# Designing a nanobody against L-ectoine synthase

The site on bacterial L-ectoine synthase posed a problem of mixed chemistry. Its strands and loops placed acidic side chains beside hydrophobic ones and an arginine, so a binder had to cover nonpolar surface while accommodating the charges and backbone groups around it.

Target sequence: MIVSHVDNIKGTDADASGPGWRSLRFGLKSDKLGFTMTETTIDAGVDHILWYKHHIEAVYVISGEGEIENFETGEIHPIKPGSFYALNDNDRHRFASFTEMKLICTFDPPLSGRETHDEDRSYLPDL

Starting nanobody, 113 residues: DVQLVESGGGLVQPGGSLRLSCAASESGFSSYLWAWYRQGPGEQRELVAVITSRGTIHYADSVKGRFTISRDNAKNMVYLLMSNLRPEDTAVYYCNRNNTSPWGQGTQVTVSS

Backbone model:
């Protein structure tokens, strides 16, 4: 059984950030949980093109507004509190925030905490 | 290197209008979302308006119906037309994407009777 709290992971290796985002990560690859769950905060006015070549991501919106664009289909979907989306085909997509947003995200397989983005803004596998 | 140059600010009476401009020297400008932020005295920077690369527009509730964001992809320009200005709109205005460095110097808007 693993029991944790965001206050216990802030300032640790499980606390990751980048331009306009911060991710508090539970269940890194070393924890052998089978997935990672994050509480992710996105600043207002953020625009990221993402392609998780090695993970399936599912996202639940806790607060805020934005949109997601599927680059394969060109479809644009508004997202708001209660919205859910899953990138189950390693979908290349654009995420845009219109307000500050808080998300719950899951990753399968789990994140290592050492991921870097390549030129297509994908997490590289941790070998 | 990315450079952001905001202009068009000034002193205006309540109910007045201003048009802010942002020149962005960034390759791929047309592919990005652009936003206006503002920071009042002693306040945190807050979002004012957003325009996506696909043309979706969002405004903060405090400015909705009074401000208009637009972009000119051929000139790498972002604009904010502000009308019916109020004293609470007094701030330094910045254009940016991703709420991250680099930031321009901003342009001061002062609404005073």
């Amino acid at each position: 059984m693993i029991v944790s709290h965001v206050d216990n992971i802030k300032g640790t290796d499980a606390d990751a950030s980048g331009p306009g985002w911060r991710s508090l990560r539970f269940g890194l690859k070393s924890d052998k949980l089978g997935f990672t769950m994050t509480e992710t905060t996105i600043d207002a006015g953020v625009d990221h093109i993402l392609w998780y070549k090695h993970h399936i991501e599912a996202v639940y919106v806790i607060s805020g507004e934005g949109e997601i664009e599927n680059f394969e289909t060109g479809e644009i979907h508004p997202i708001k509190p209660g919205s859910f989306y899953a990138l189950n085909d390693n979908d290349r997509h654009r995420f845009a925030s219109f307000t500050e947003m808080k998300l719950i995200c899951t990753f399968d397989p789990p994140l290592s905490g050492r991921e870097t983005h390549d030129e297509d803004r994908s997490y590289l596998p941790d070998l | 290197d990315v450079q952001l140059v905001e202009s068009g600010g000034g002193l205006v009476q309540p109910g007045g209008s201003l048009r802010l401009s942002c020149a962005a020297s960034e390759s791929g400008f047309s592919s990005y979302l652009w936003a206006w932020y503002r920071q009042g005295p002693g306040e945190q920077r807050e979002l004012v308006a957003v325009i996506t690369s696909r043309g979706t527009i969002h405004y903060a509730d405090s400015v909705k119906g009074r401000f208009t964001i637009s972009r000119d992809n051929a000139k790498n320009m972002v604009y904010l037309l502000m009308s019916n200005l109020r004293p609470e709109d007094t701030a330094v205005y910045y254009c940016n994407r991703n709420n991250t460095s680099p930031w321009g110097q901003g342009t001061q808007v002062t609404v005073s009777s």

Numbering runs sequentially along each chain and follows no antibody scheme. All structures and binding changes here were computed, and none was observed experimentally. A script chose the mutations, all in the binder, and each mutant was built on and compared with the best design so far, called the reference.

In the starting model, the binder's CDR1 and CDR3 met the target stretch from D43 to D47, while CDR2 lay against target E67, E69, I76 and F98. Framework residues Y37 and L47 rested on target A44.

Mutant 1. L33K replaced a CDR1 leucine that lay against target G45 and D47 and made a backbone hydrogen bond to D47. According to the prediction, the mutant bound far worse than the reference. No reliable complex emerged. Despite the nearby aspartate, this position may have been too enclosed for a charge that needs water around it.

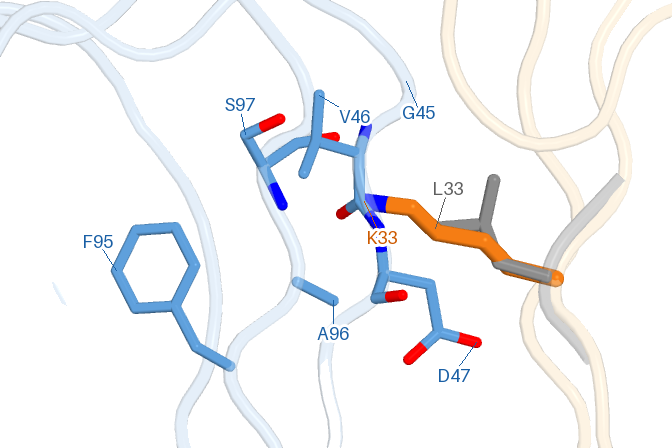
L33K is overlaid on the earlier pose near target G45, V46 and D47, with the old side chain gray, the new one orange and target residues blue. The close-ups each come from a single predicted structure, whose polar contacts are dashed; the text counts only contacts that most of the models share.

Mutant 2. G28S/W34T/S101D changed two CDR1 residues and one in CDR3, none in steady contact with the target. Scored against the reference, its predicted binding was better, and it became the new reference. The new residues made no steady contact either, although binder R97 now leaned on target D47. An indirect effect on loop shape was plausible, but no single mutation could be credited.

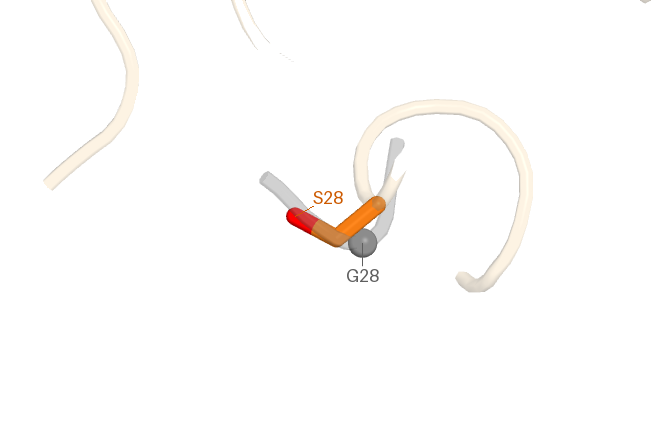
G28S is shown, with no target residue close enough to draw.

Mutant 3. Y32H/H58N/N98L altered all three CDRs. Y32 had rested on target D47 and I49, and H58 on F98. N98 had touched target P19 and hydrogen-bonded to the backbone of G20, G45 and D47. Predicted affinity was severely compromised. The model could not place the binder with confidence, and any of the three mutations might have been responsible.

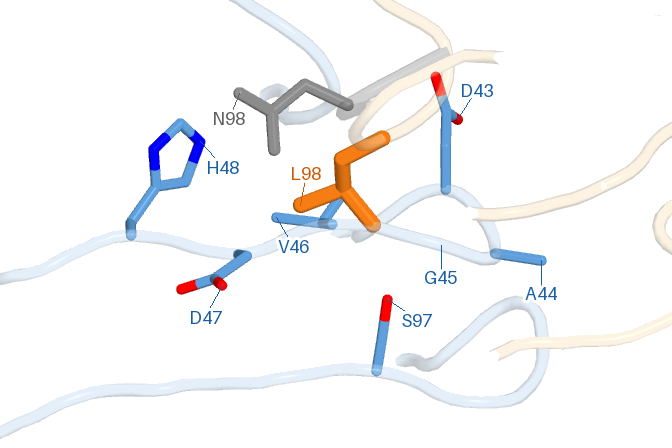
N98L is overlaid on the earlier pose beside target G45, V46 and D47.

Mutant 4. L33Y/V50I/R54Q changed the leucine over target G45 and D47, a CDR2 valine against target F98, and a CDR2 arginine that touched target I76 and formed a salt bridge with E69. Introducing them brought a steep decline in predicted binding, with no dependable pose. Crowding by the tyrosine and loss of the salt bridge were both possible causes.

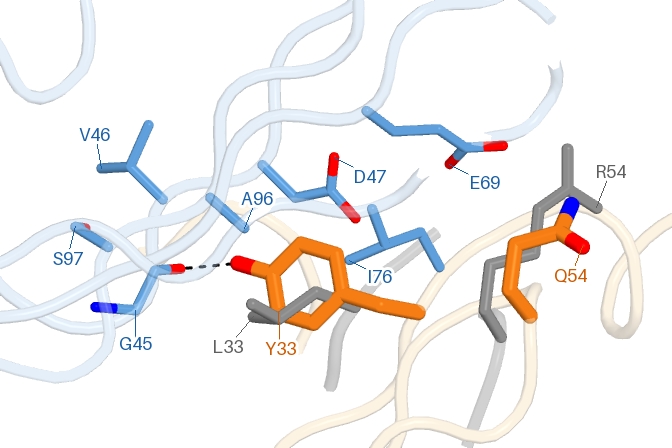
L33Y and R54Q are shown with target G45, D47, E69 and I76.

Mutant 5. T52V/R97I/N98T replaced a CDR2 threonine against target F98, the CDR3 arginine on target D47, and the asparagine bonded to the target backbone. The binder was predicted to be much looser than the reference, and its placement was uncertain. Two adjacent β-branched residues might have distorted CDR3, though the mutations were not separated.

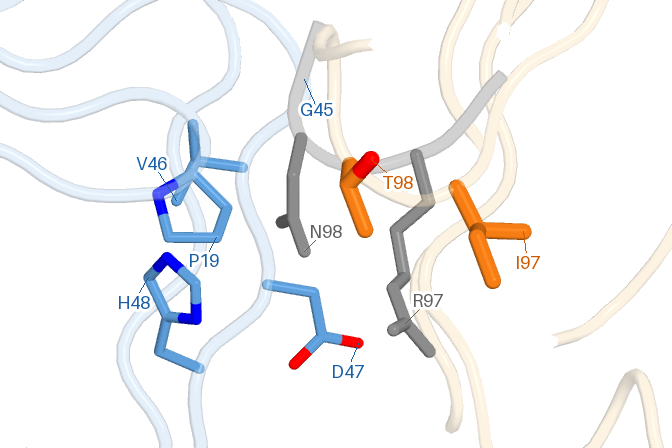
N98T and R97I are overlaid on the earlier pose near target P19, G45 and D47.

Mutant 6. T100R lengthened a CDR3 residue that sat against target P19. The prediction had this mutant binding worse than the reference. The arginine only grazed P19. Binder N99 gained hydrogen bonds to the target backbone, but Y37 lost its packing on target A44 and R97 its packing on D47. A compact side chain seemed to seat this loop better.

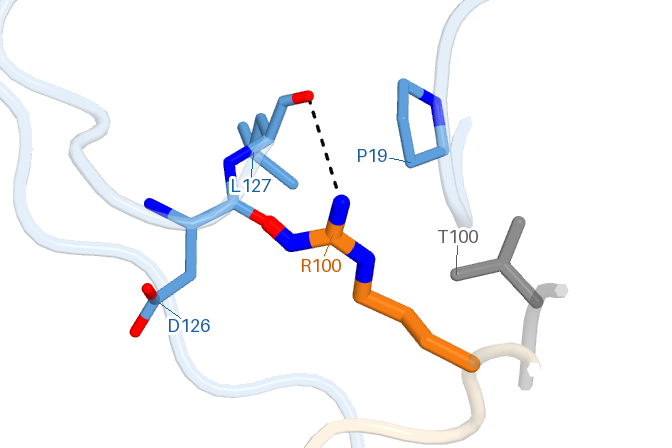
T100R is shown with target P19, D126 and L127.

Mutant 7. N98L, now alone, changed the CDR3 asparagine that touched target P19 and bonded to the backbone of G20, G45 and D47. Against the reference, its computed binding was judged far worse, and no credible complex formed. Leucine is close to asparagine in size but lacks its hydrogen-bonding amide, which probably helped hold the loop against the target. This mutation was sufficient to account for mutant 3, leaving the effects of Y32H and H58N unknown.

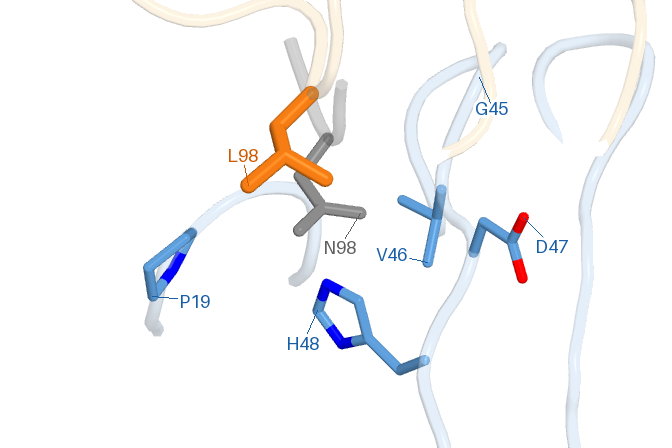
N98L is shown with target P19, G45, V46 and D47.

Mutant 8. N99T replaced the neighboring asparagine, which lay against target D43 and hydrogen-bonded to it. Expected affinity fell sharply, and the model settled on no trustworthy pose. Threonine can also donate a hydrogen bond, but it is shorter and branches near the backbone, so reach or loop geometry may have mattered more than polarity alone.

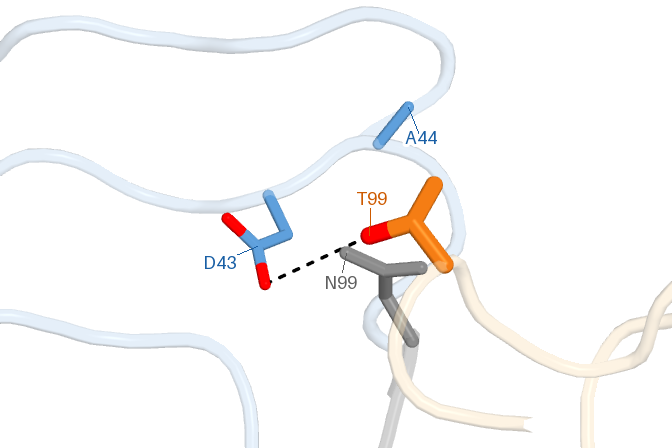
N99T is shown with target D43 and A44.

Mutant 9. V50I/S53W/H58I changed three CDR2 residues: V50 and H58 had flanked target F98, while S53 had only brushed target R94. Together they produced no real shift in predicted binding, and the reference was kept. Both isoleucines touched F98, I50 also reached target G45, and W53 spread over target D47, R94 and A96. Binder R54 gained a salt bridge to target E67, but packing was lost on A44 and E69, and between binder T52 and F98. Gains and losses may have canceled.

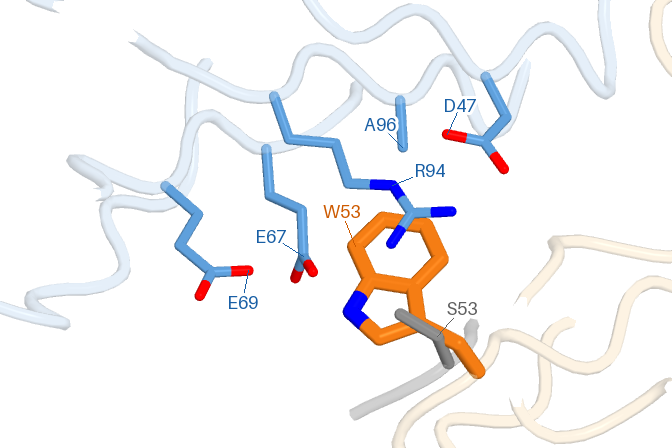
S53W is shown with target D47, R94 and A96.

Mutant 10. R54Y replaced the CDR2 arginine that touched target I76 and paired with E69, while lying close to the like-charged target R94. The mutant was predicted to bind more tightly and became the reference. Y54 lay against target E67 and I76 and hydrogen-bonded to E67. Binder L33 also gained contact with target V46, and R97 a hydrogen bond to the D47 backbone. A neutral ring with a hydroxyl apparently suited this mixed patch, covering nonpolar surface and meeting an acid without repelling R94.

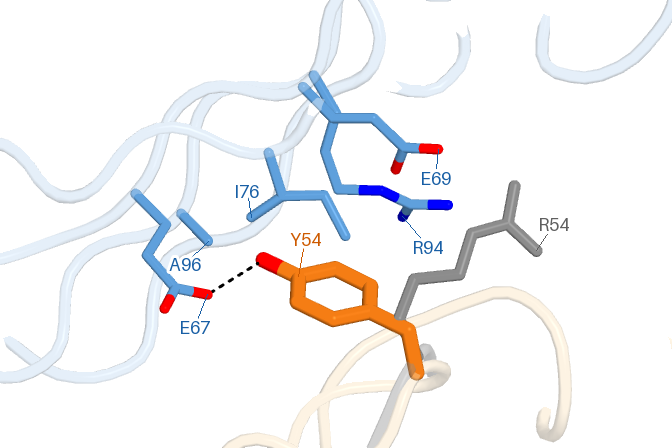
R54Y is shown with target E67, E69, I76 and R94.

Mutant 11. L33M changed the CDR1 leucine, which now covered target G45, V46 and D47. According to the prediction, it bound worse than the reference. Methionine kept those contacts and the backbone hydrogen bond, and reached target A96 and F98 as well. However, binder Y32 came off target D47 and I49, and R97 lost its bond to the D47 backbone. The longer side chain may have gained its contacts at its neighbors' expense.

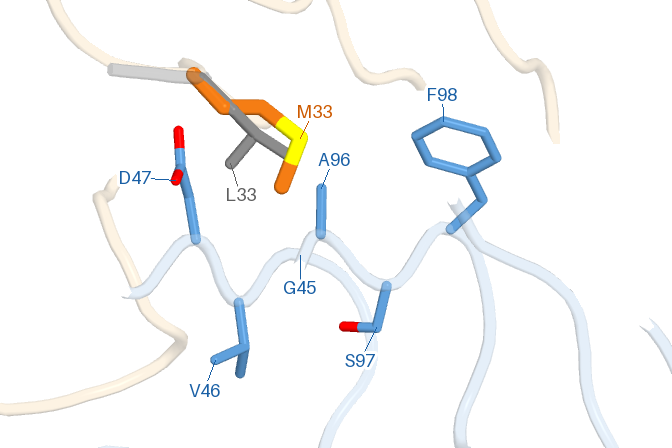
L33M is shown with target G45, V46, D47, A96 and F98.

Mutant 12. S31G/S53K/Y54Q changed a CDR1 serine with a backbone hydrogen bond to target R94, the serine that skimmed R94, and the tyrosine on target E67 and I76. Its computed binding was judged far worse than the reference's. G31 made no steady contact, K53 put a positive charge near R94, and Q54 touched I76 and bonded to target E69. Binder Y32 also lost its packing. Repulsion, a more flexible CDR1 and the missing ring could all have contributed.

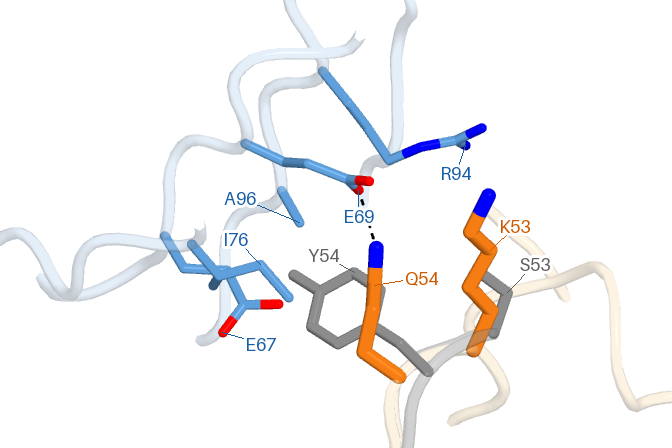
Y54Q and S53K are shown with target E67, E69, I76 and R94.

Mutant 13. S28V/Y54R/H58Y changed a serine with no steady contact, the tyrosine on target E67 and I76, and the histidine on target F98. Predicted affinity was compromised. V28 stayed clear of the target, while Y58 touched target F98 and T99. R54 recovered its salt bridge to target E69 along with its closeness to R94. The result agreed with mutant 10 in favoring tyrosine at 54, though the other mutations may have shared the cost.

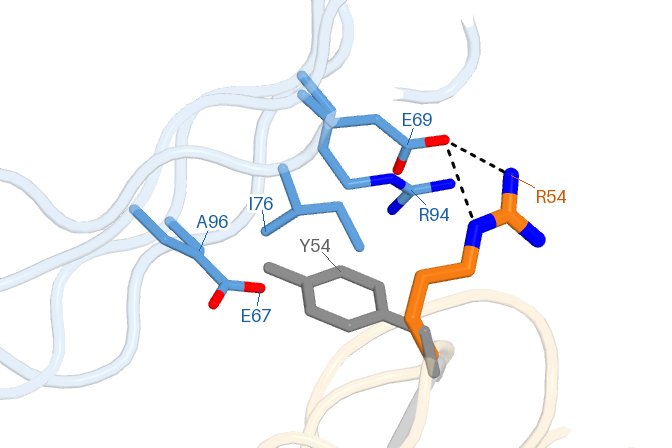
Y54R is shown with target E67, E69, I76 and R94.

Mutant 14. T34W/Y54R/H58Y made the same two CDR2 mutations and restored tryptophan at 34, where threonine had no steady target contact. Introducing them gave a large drop in predicted binding and no convincing pose. The heavier loss than in mutant 13 hinted that position 34 mattered indirectly, but those two mutants also differed at 28.

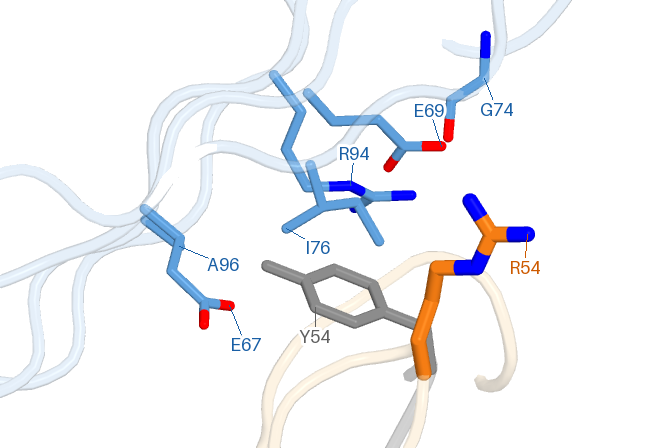
Y54R is overlaid on the earlier pose near target E67, E69, I76 and R94.

Mutant 15. Y54Q alone removed the ring that rested on target E67 and I76 and the hydrogen bond to E67. The binder was predicted to be looser than the reference. Glutamine touched only I76, and binder L33 and N98 both lost contact with target V46. Since glutamine is also neutral, tyrosine's advantage probably went beyond avoiding repulsion from target R94.

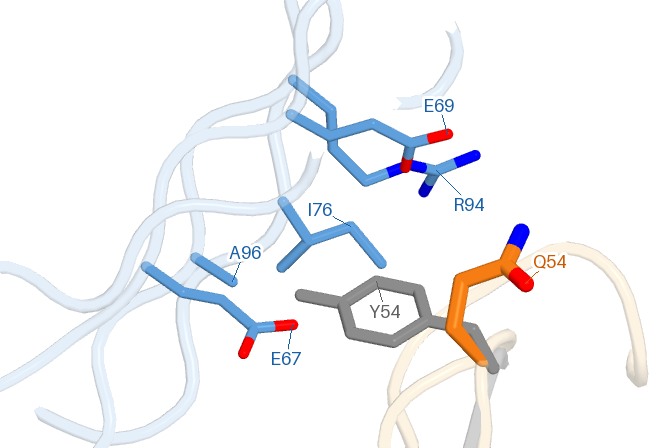
Y54Q is shown with target E67, E69 and I76.

Mutant 16. Y32S shrank the CDR1 tyrosine that lay across target D47 and I49. The model predicted far worse binding than for the reference. Serine scarcely reached D47, and contacts loosened elsewhere: binder L33 left target V46, Y54 lost its packing on E67, and R97 lost its hydrogen bond to the D47 backbone. The ring seemed to brace the wider interface.

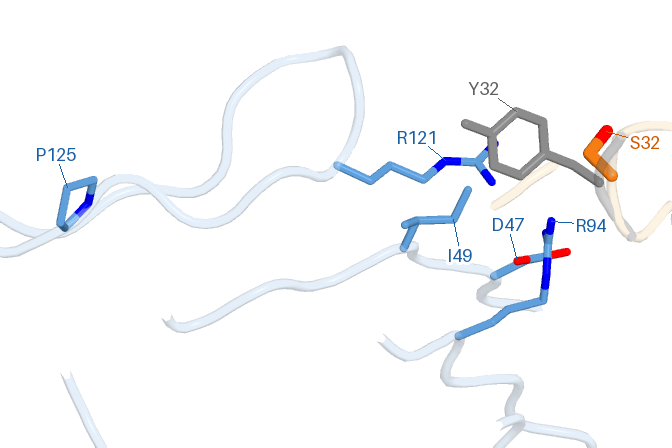
Y32S is shown with target D47, I49 and R94.

Mutant 17. R97K kept the charge of the CDR3 arginine that lay on target D47 and hydrogen-bonded to its backbone. Scored against the reference, its predicted binding was far worse. Lysine made only glancing contact with target G45 and D126, while binder Y32 lost target D47 and I49, and L33 lost V46. The flat, hydrogen-bonding guanidinium group probably supplied something that charge alone could not.

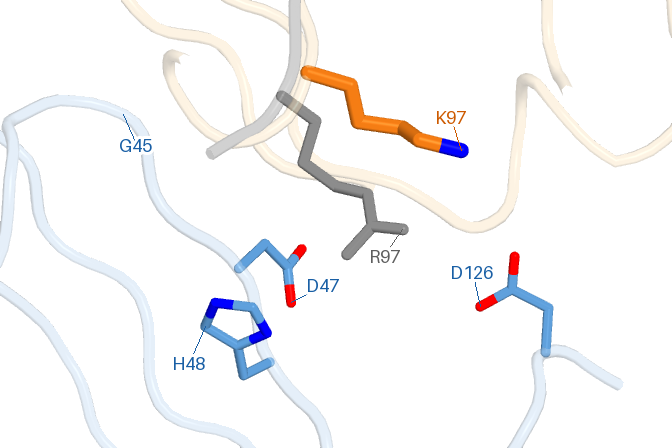
R97K is shown with target G45, D47 and D126.

The best design overall was mutant 10, carrying G28S/W34T/S101D/R54Y. It was predicted to bind far better than the starting nanobody, with a confidently modelled interface.

Final sequence: DVQLVESGGGLVQPGGSLRLSCAASESSFSSYLTAWYRQGPGEQRELVAVITSYGTIHYADSVKGRFTISRDNAKNMVYLLMSNLRPEDTAVYYCNRNNTDPWGQGTQVTVSS

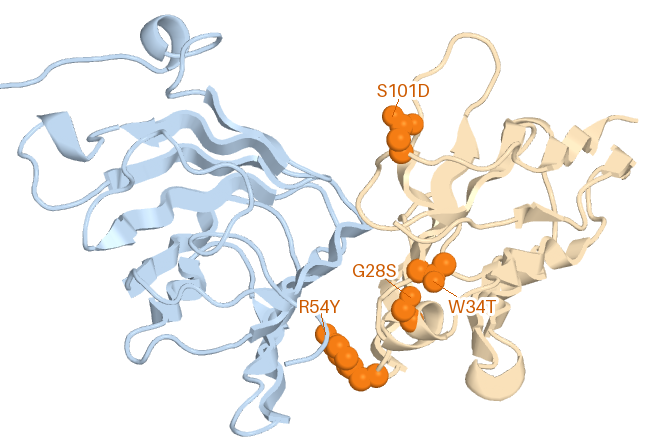
The final complex is shown with the target pale blue, the binder pale orange and the side chains that differ from the start as orange spheres.

The predictions favored a binder closely fitted to the target stretch from D43 to I49. In CDR1, that meant an aromatic ring at 32 over target D47 and I49, and leucine at 33 over G45 to D47. In CDR3, it meant arginine at 97 against target D47, asparagines at 98 and 99 for the target backbone and D43, and a compact threonine at 100 against P19. In CDR2, tyrosine at 54 best suited target E67 and I76. The residues around target F98 appeared more tolerant, though they were only changed in combination, and S28, T34 and D101 were favored as a group.

The predictions argued against charge or extra length at 33, a small residue at 32, arginine at 100, and positive charge near target R94. They also disfavored apparently conservative swaps at 97 to 99. At this site, an extra contact or salt bridge was worth less in the models than a side chain that kept its neighbors seated.